The target was a DUF2007 domain-containing protein from Flavobacteriaceae.

Target sequence: MTDSNFIKVYTGNFAVVKRIAIELNALDINPIIKDQSESAILGGFGGTLAPDFQEVFVHEDELERATEIINKVTKELKS

Starting antibody Fv, with each chain numbered sequentially: VH: QVQLQESGPGLVKPSETLSLTCTVSGYSNISYLNINWIRQPFGKGLEWMGYILPTDQTLFNPSLKNRVTISRDTSKNQFSLKLSSVTAADTAVYYCARTSSRDLLKYWGQGTTVTVSS VL: DIQMTQSPSSLSASVGDRVTITCRASQDISNYLNWYQQKPGKAPKLLIYYANKLQSGVPSRFSGSGSGTDYTFTISSLQPEDIATYFCQQVRSYPYTFGGGTKLEIK

This is the structural model for those sequences.
């Protein structure tokens, strides 16, 4: 039952997900990353396809801390 | 025990906006819930419409994304669905469902029927 | 989008029969497949996840198998309370799509 308590908290491109995973790992949070790099969801980027679509899951006990980190990372990338 | 209940008008006129509410009980803080909206036209299959994540990120079915809004109101323990510019094709039973883990839709509301008719 | 082709669309069987329902995905979904039961007038209920894992509280007569693109749902001995429509759903790739459903009736 413990493994069934992973909650999806973010979905986005590979670069942002990689940054999120690094920040989470720094706090000993080990997210599960589900790769959605299907050809149908890839777009162009500077003459290449867009980065992969990925989903980030964390254990429910880590949810509050993970959400705070993810919101911080995504806010910084927008500025 | 988490319980979900959909509510809203059962009849909506074409071209108007369908607005539904999913009320959550048995859980004190909905800030960290994933809620999906799924619909089912009568006698037909299920269609995933979209979800909202604990980070407030939303994702919508591409066939519907320009018409769909999903939001959370933590003060009321509610989630909402808005679907703009409806037609008869939007007549369906609408469900909200909570993801228990990963992408498992374990907790469903009982559904609410919306008919789009003049 | 990953298309889910579910067959048969309807099925009649007798109590005690073994019932088999199939879903085929338009591409590899790597066991990211769930099975739901929907009784008339009710919301779907999750029975099986990750192709072959039984949800807590679900009777052991229900099972799932398959891999890649081809998946099977089985009821080993049909009971009267199993009258329902059954759906598969892939959760490998956005958008998450459902099969067309199989309406199961008792002869």
């Amino acid at each position: 039952m413990t493994d069934s308590n992973f909650i999806k908290v973010y979905t986005g491109n590979f670069a942002v997900v990689k940054r999120i995973a690094i920040e989470l790992n720094a706090l000993d949070i080990n997210p599960i990353i589900k790769d959605q790099s299907e050809s149908a969801i890839l777009g162009g980027f500077g003459g290449t396809l867009a980065p992969d679509f990925q989903e980030v899951f964390v254990h429910e006990d880590e949810l509050e801390r993970a959400t705070e980190i993810i919101n911080k990372v995504t806010k910084e990338l927008k500025s | 025990q988490v319980q979900l209940q959909e509510s809203g008008p059962g009849l909506v006129k074409p071209s108007e906006t369908l607005s539904l509410t999913c009320t959550v009980s048995g859980y004190s803080n909905i800030s960290y819930l994933n809620i999906n909206w799924i619909r089912q036209p009568f006698g037909k299959g299920l269609e995933w419409m979209g979800y909202i994540l604990p980070t407030d990120q939303t994702l919508f079915n591409p066939s519907l994304k320009n018409r769909v809004t999903i939001s959370r109101d933590t003060s009321k323990n509610q989630f909402s669905l808005k679907l703009s510019s409806v037609t008869a094709a939007d007549t369906a039973v609408y469900y909200c469902a909570r993801t228990s883990s990963r992408d498992l839709l374990k907790y469903w509301g009982q559904g609410t029927t919306v008919t789009v008719s003049s | 989008d990953i298309q889910m082709t579910q067959s048969p669309s309807s099925l009649s069987a007798s109590v005690g029969d073994r019932v088999t329902i199939t879903c085929r995905a338009s591409q590899d979904i790597s066991n990211y497949l769930n099975w739901y039961q929907q009784k008339p007038g009710k919301a779907p209920k999750l029975l099986i996840y990750y192709a072959n894992k039984l949800q807590s509280g679900v009777p052991s007569r229900f099972s799932g198998s398959g891999s890649g693109t081809d998946y099977t749902f089985t009821i080993s001995s049909l009971q009267p309370e199993d009258i329902a429509t059954y759906f598969c759903q892939q959760v490998r790739s956005y958008p998450y799509t459902f099969g067309g459903g199989t309406k199961l009736e008792i002869k």

All structures and binding outcomes here came from computational prediction, and none was measured.

## Mutant 1: H:Asp103

Glycine in place of H:Asp103 caused a large predicted loss. (H: and L: mark the antibody's heavy and light chains; unprefixed residues belong to the target.) This CDR-H3 aspartate had formed salt bridges with Lys8 and Lys34 on the target's strands, despite the like charge of nearby Glu55. Glycine has no side chain to pair with lysines, and the model could no longer place the antibody reliably. The starting design remained the parent sequence.

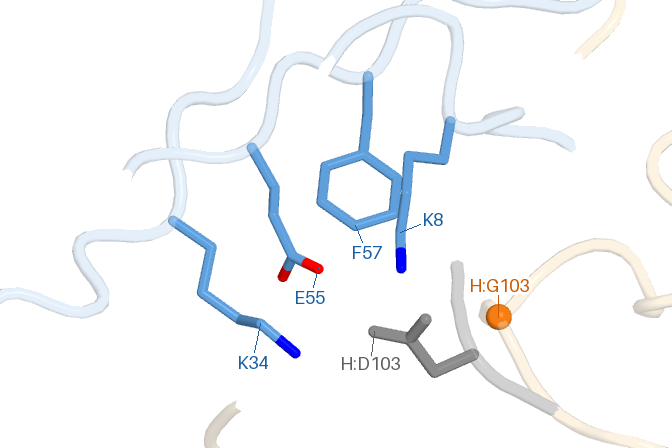
Glycine in place of H:Asp103, laid onto the parent's pose near Lys8, Lys34 and Glu55, with the old side chain gray, the new residue orange and target residues blue. Only one of the repeated predictions is pictured each time, with dashes for its possible hydrogen bonds; the text follows the consensus of the predictions, so the two can differ.

## Mutant 2: H:Tyr32

With arginine in place of H:Tyr32, the antibody was a better predicted binder. The CDR-H1 tyrosine had rested against Leu63 and Glu64 on a target helix. Arginine kept the Leu63 contact, formed a salt bridge with Glu64 and hydrogen-bonded to the backbone of Glu60. Its long stem and positive tip probably suited this partly greasy, partly acidic surface. This became the parent sequence.

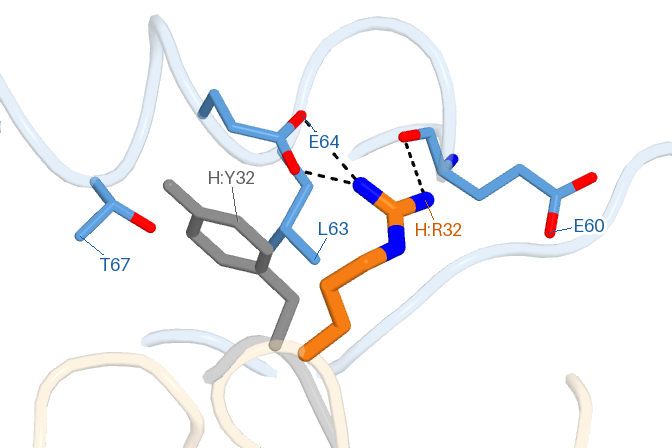
Arginine in place of H:Tyr32, with Glu60, Leu63 and Glu64.

## Mutant 3: L:Tyr94

Histidine in place of L:Tyr94 brought a predicted gain. In the parent, this CDR-L3 tyrosine had no consistent contact with the target. The smaller, more polar ring settled against Thr11 and Glu55, and the residue made hydrogen bonds to Gln36, suggesting a better fit to this polar patch. The H:Asp103 salt bridge to Lys34, which had lapsed in mutant 2, also returned. The histidine was carried forward.

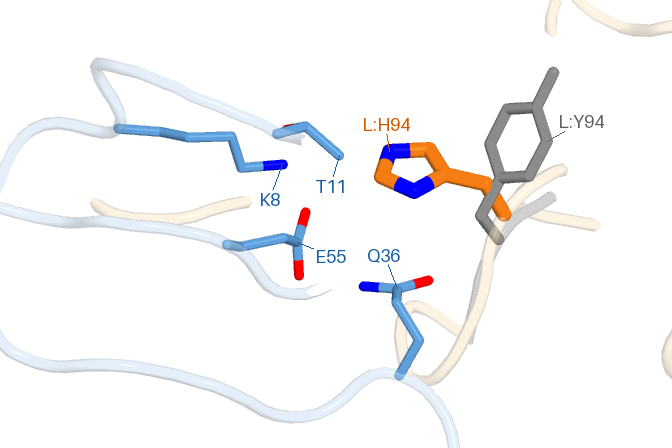
Histidine in place of L:Tyr94, with Thr11, Gln36 and Glu55.

## Mutant 4: H:Thr55 and H:Ser100

Leucine in place of H:Thr55, together with alanine in place of H:Ser100, left predicted binding about the same. The CDR-H2 threonine had hydrogen-bonded to the Val9 backbone while nestling against Val9, Thr67 and Ile70. Leucine gave up Val9 and lay along the helix at Thr67, Ile70 and Asn71, perhaps trading polar bonding for hydrophobic contact. H:100 only grazed the target either way. Neither mutation was kept.

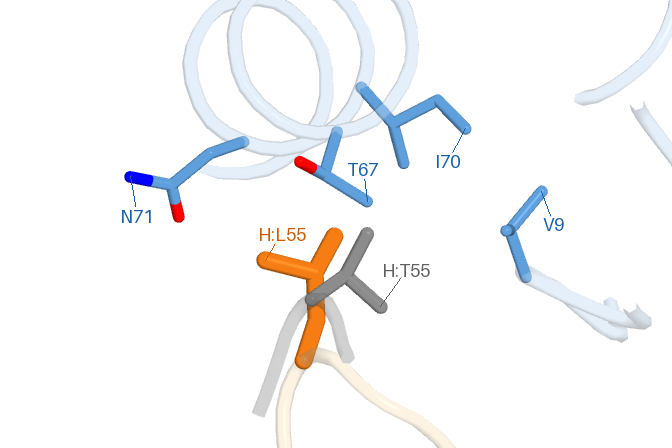
Leucine in place of H:Thr55, with Val9, Thr67, Ile70 and Asn71.

## Mutant 5: H:Tyr51 and H:Asp103

Serine in place of both H:Tyr51 and H:Asp103 made the antibody far less likely to bind, by the model. The tyrosine had leaned on Lys8 and the aspartate had paired with its charge, so short, neutral serines plausibly stripped away both kinds of support. No dependable complex emerged, and the loss could not be divided between the mutations.

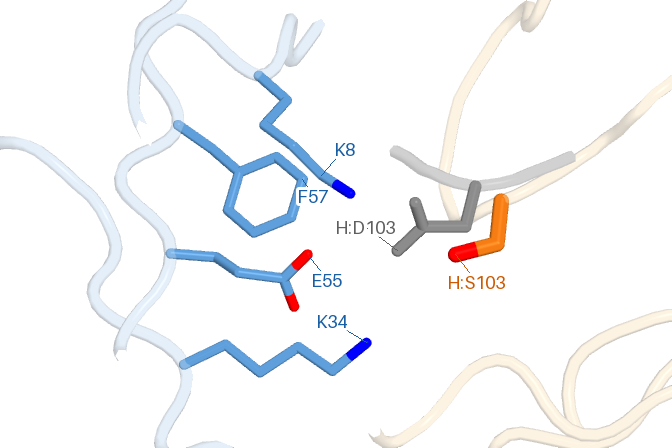
Serine in place of H:Asp103, laid onto the parent's pose near Lys8, Lys34 and Glu55.

## Mutant 6: H:Asp103

On the current parent sequence, glycine in place of H:Asp103 underperformed badly in silico. The binding mode again became uncertain. Apparently H:Arg32 and L:His94 could not make up for the missing salt bridges to Lys8 and Lys34.

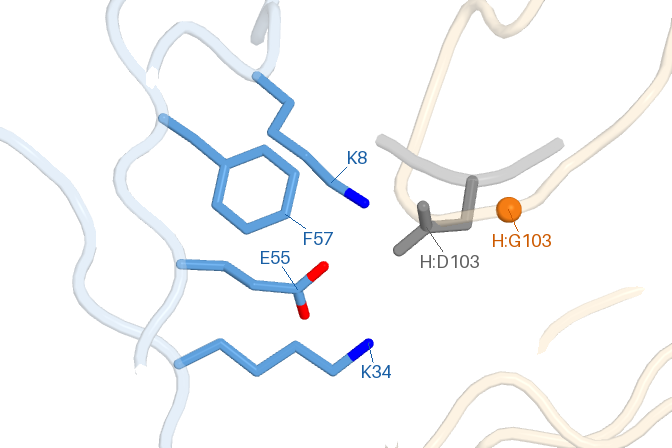
Glycine in place of H:Asp103, overlaid on the parent's pose with Lys8, Lys34 and Glu55.

## Mutant 7: H:Pro54 and L:Tyr49

A predicted gain came from valine in place of H:Pro54 combined with glycine in place of L:Tyr49. In CDR-H2, the parent's proline touched Leu63, whereas valine reached both Leu63 and Val9, as a branched hydrophobic side chain might between helix and strand. The framework position L:49 had no lasting target contact before or after. Valine offered the more visible explanation, but it was not tested alone. Both mutations entered the parent sequence.

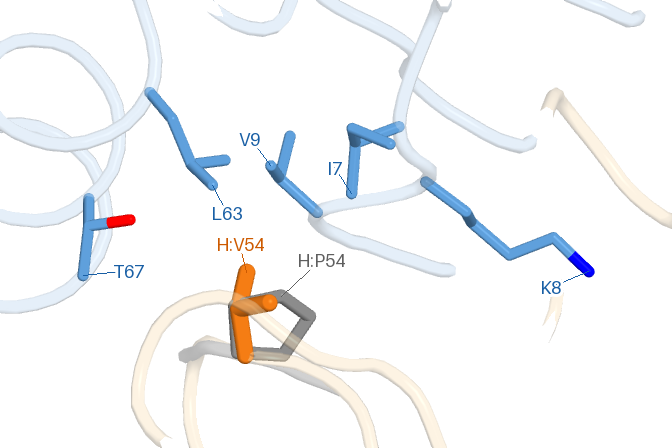
Valine in place of H:Pro54, with Val9 and Leu63.

## Mutant 8: H:Thr55

Lysine in place of H:Thr55 gave a much poorer predicted binder. It touched Thr67 and Asn71 but lost threonine's hold on Val9 and Ile70. The leucine of mutant 4 had also lacked the Val9 hydrogen bond with no overall penalty, so the likelier trouble was putting a charge beside hydrophobic residues and losing Ile70. Threonine stayed.

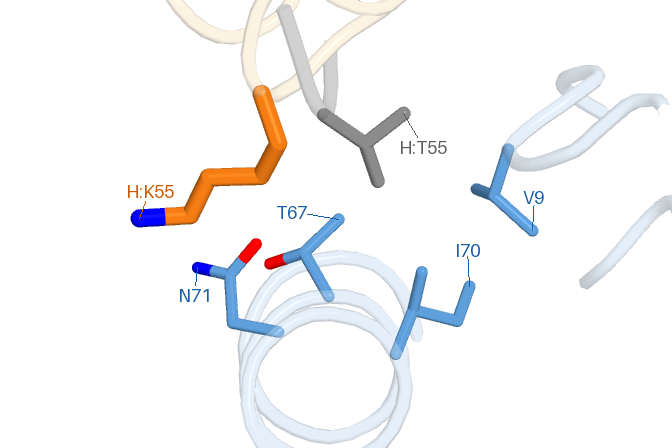
Lysine in place of H:Thr55, with Val9, Thr67, Ile70 and Asn71.

## Mutant 9: H:Arg32 and L:Ser93

The mutant with leucine in place of H:Arg32 and alanine in place of L:Ser93 underperformed in silico. Leucine lay against Leu63 and Glu64, much as the original tyrosine had, without arginine's salt bridge or its bond to the Glu60 backbone. The CDR-L3 alanine sat against Gln36, which serine had only brushed. Given mutant 2, losing arginine was the more probable cause. Both mutations were dropped.

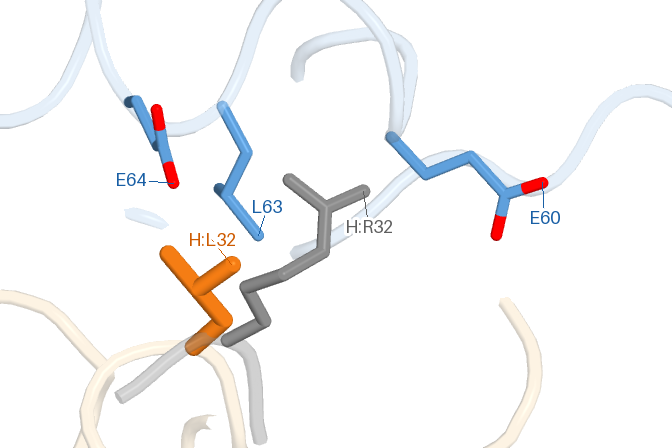
Leucine in place of H:Arg32, with Glu60, Leu63 and Glu64.

## Mutant 10: H:Val54 and L:Tyr32

Pairing glutamate in place of H:Val54 with tryptophan in place of L:Tyr32 led to a large predicted loss. Glutamate retained Val9 and Leu63 and added a hydrogen bond to Thr67, while the CDR-L1 tryptophan rested on Lys34 as tyrosine had. However, H:Arg32 lost its bonds to Glu60 and Glu64. An acid in a hydrophobic spot near an acidic helix may have been disruptive, although tryptophan could have contributed. The parent sequence stood.

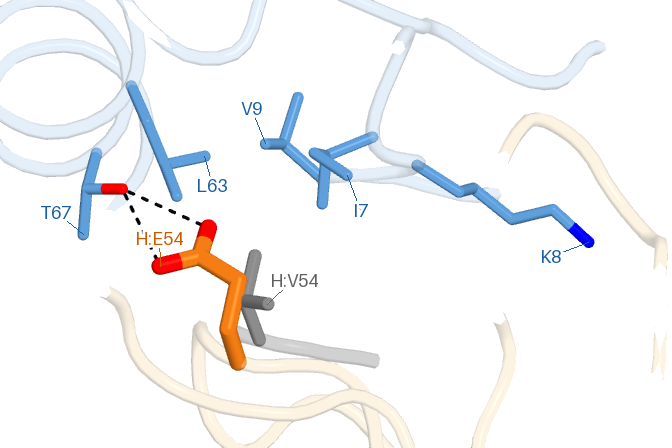
Glutamate in place of H:Val54, with Val9, Leu63 and Thr67.

## Mutant 11: H:Asp103

Glycine in place of H:Asp103, now alongside H:Val54 and L:Gly49, once more produced a large predicted loss. Without the carboxylate between Lys8 and Lys34, the model found no convincing placement. The same result on different parents suggested that this charge pairing anchored the interface.

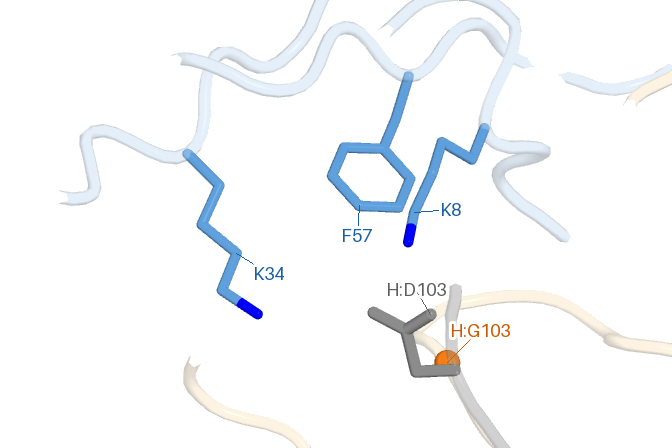
Glycine in place of H:Asp103, laid onto the parent's pose beside Lys8, Lys34 and Phe57.

## Mutant 12: H:Leu59

Predicted binding was essentially unchanged by isoleucine in place of H:Leu59. Both side chains merely skimmed Thr11 from CDR-H2, so rearranging the branch probably had little to act on. Leucine was retained.

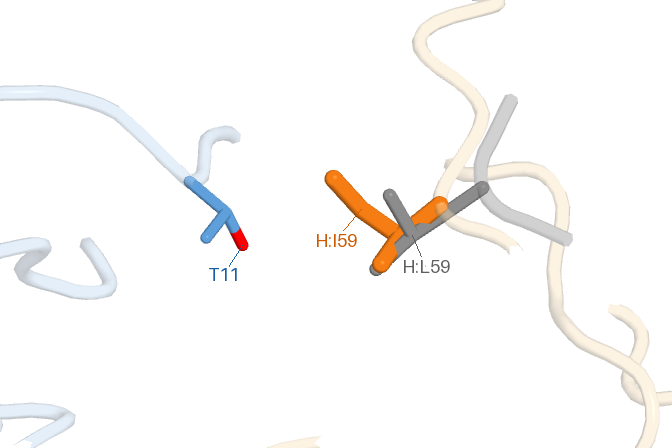
Isoleucine in place of H:Leu59, with Thr11.

## Mutant 13: H:Gln57 and H:Arg102

With valine in place of H:Gln57 and tyrosine in place of H:Arg102, the mutant outperformed the parent sequence in silico. In CDR-H2, valine kept glutamine's contact with Tyr10 but gave up Thr11, including a hydrogen bond to its backbone. In CDR-H3, tyrosine preserved the main-chain hydrogen bond with Phe6 and extended the packing from Phe57 alone to Phe6 and Ile32 as well. An aromatic ring plausibly suited this hydrophobic face better than arginine, though the mutations were not separated. Both were carried forward.

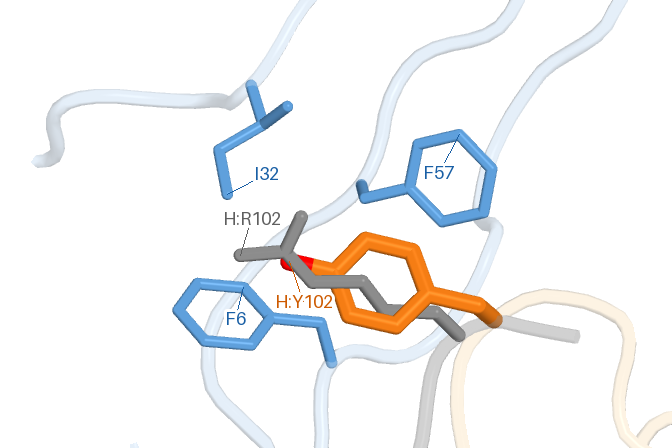
Tyrosine in place of H:Arg102, with Phe6, Ile32 and Phe57.

## Mutant 14: H:Tyr51

By the model, arginine in place of H:Tyr51 made binding much less likely. The CDR-H2 tyrosine had lain against Lys8 and hydrogen-bonded to Thr11; with arginine, the docking was unreliable. Repulsion from Lys8 may have contributed, and loss of the ring would also fit the serine result in mutant 5. The mutation was discarded.

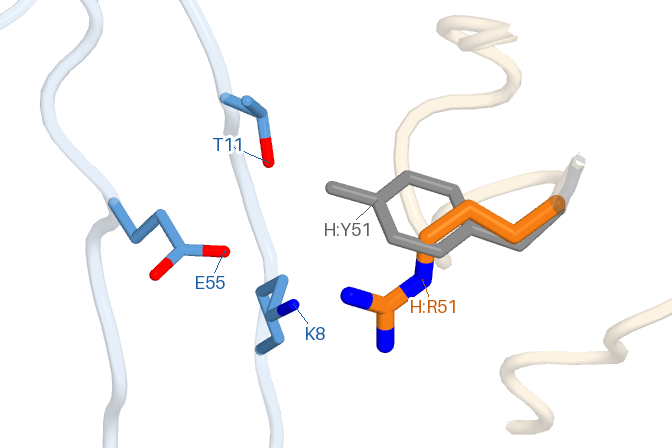
Arginine in place of H:Tyr51, laid onto the parent's pose near Lys8, Thr11 and Glu55.

## Mutant 15: H:Leu59

Asparagine in place of H:Leu59 yielded neither a predicted gain nor a loss. In this parent, leucine touched Phe53 in a target loop, while asparagine made only glancing contact with Thr11. The Phe53 contact therefore seemed dispensable. The parent sequence was unchanged.

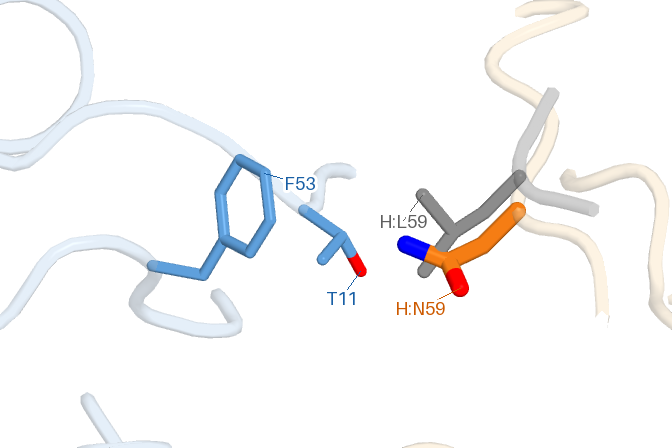
Asparagine in place of H:Leu59, with Thr11 and Phe53.

## Mutant 16: H:Leu53 and L:Asp28

Arginine in place of H:Leu53, with leucine in place of L:Asp28, made a far poorer predicted binder. The CDR-H2 leucine had covered the strand at Lys8, Val9 and Tyr10, whereas the CDR-L1 aspartate had no regular target contact. A bulky positive residue beside Lys8 was the more obvious suspect, but with paired mutations and no trustworthy structure, that remained an inference. Neither was kept.

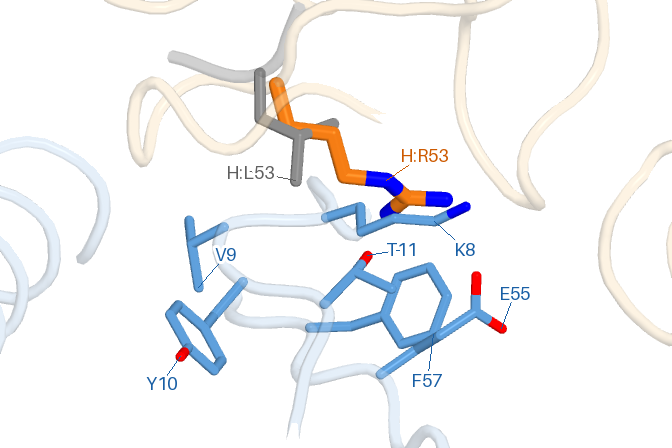
Arginine in place of H:Leu53, laid onto the parent's pose near Lys8, Val9 and Tyr10.

## What the predictions favor

Mutant 13 was the best design overall, a far better predicted binder than the start, with a confidently modelled interface. It carried H:Arg32, H:Val54, H:Val57, H:Tyr102, L:Gly49 and L:His94.

Final sequence: VH: QVQLQESGPGLVKPSETLSLTCTVSGYSNISRLNINWIRQPFGKGLEWMGYILVTDVTLFNPSLKNRVTISRDTSKNQFSLKLSSVTAADTAVYYCARTSSYDLLKYWGQGTTVTVSS VL: DIQMTQSPSSLSASVGDRVTITCRASQDISNYLNWYQQKPGKAPKLLIGYANKLQSGVPSRFSGSGSGTDYTFTISSLQPEDIATYFCQQVRSHPYTFGGGTKLEIK

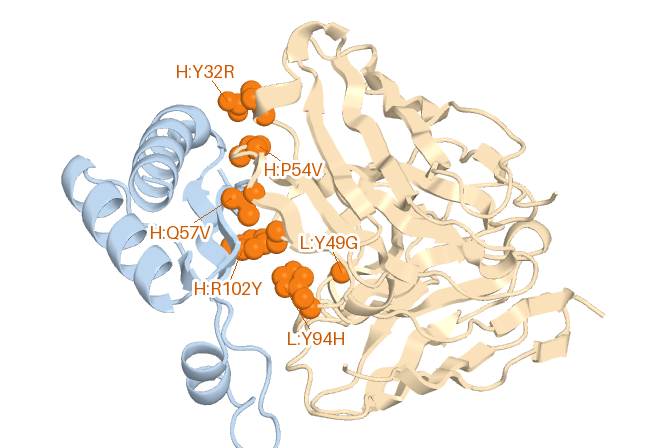
The final complex, with the target pale blue, the antibody pale orange and side chains that differ from the start as orange spheres.

The predictions favored an interface built around the target's Lys8. Aspartate at H:103 paired with it and Lys34, while H:Tyr51 and H:Leu53 lay against it. H:Asn34 and L:Tyr96, never mutated, supplied hydrogen bonds to the same residue.

Around that core, the model preferred arginine at H:32 for the acidic helix and histidine at L:94 beside Glu55. Uncharged side chains suited H:54 and H:55, near Val9, Leu63 and Ile70. Valine at H:54 and H:57 and tyrosine at H:102, facing Phe6, Ile32 and Phe57, were favored only as parts of paired mutations. H:59 tolerated both polar and hydrophobic replacements.

The predictions argued against removing the H:103 carboxylate or putting a positive charge at H:51 or H:55. With less certainty, they also disfavored arginine at H:53 and glutamate at H:54. Charge appeared to help where it met an opposite charge, and to hurt in the hydrophobic packing of CDR-H2.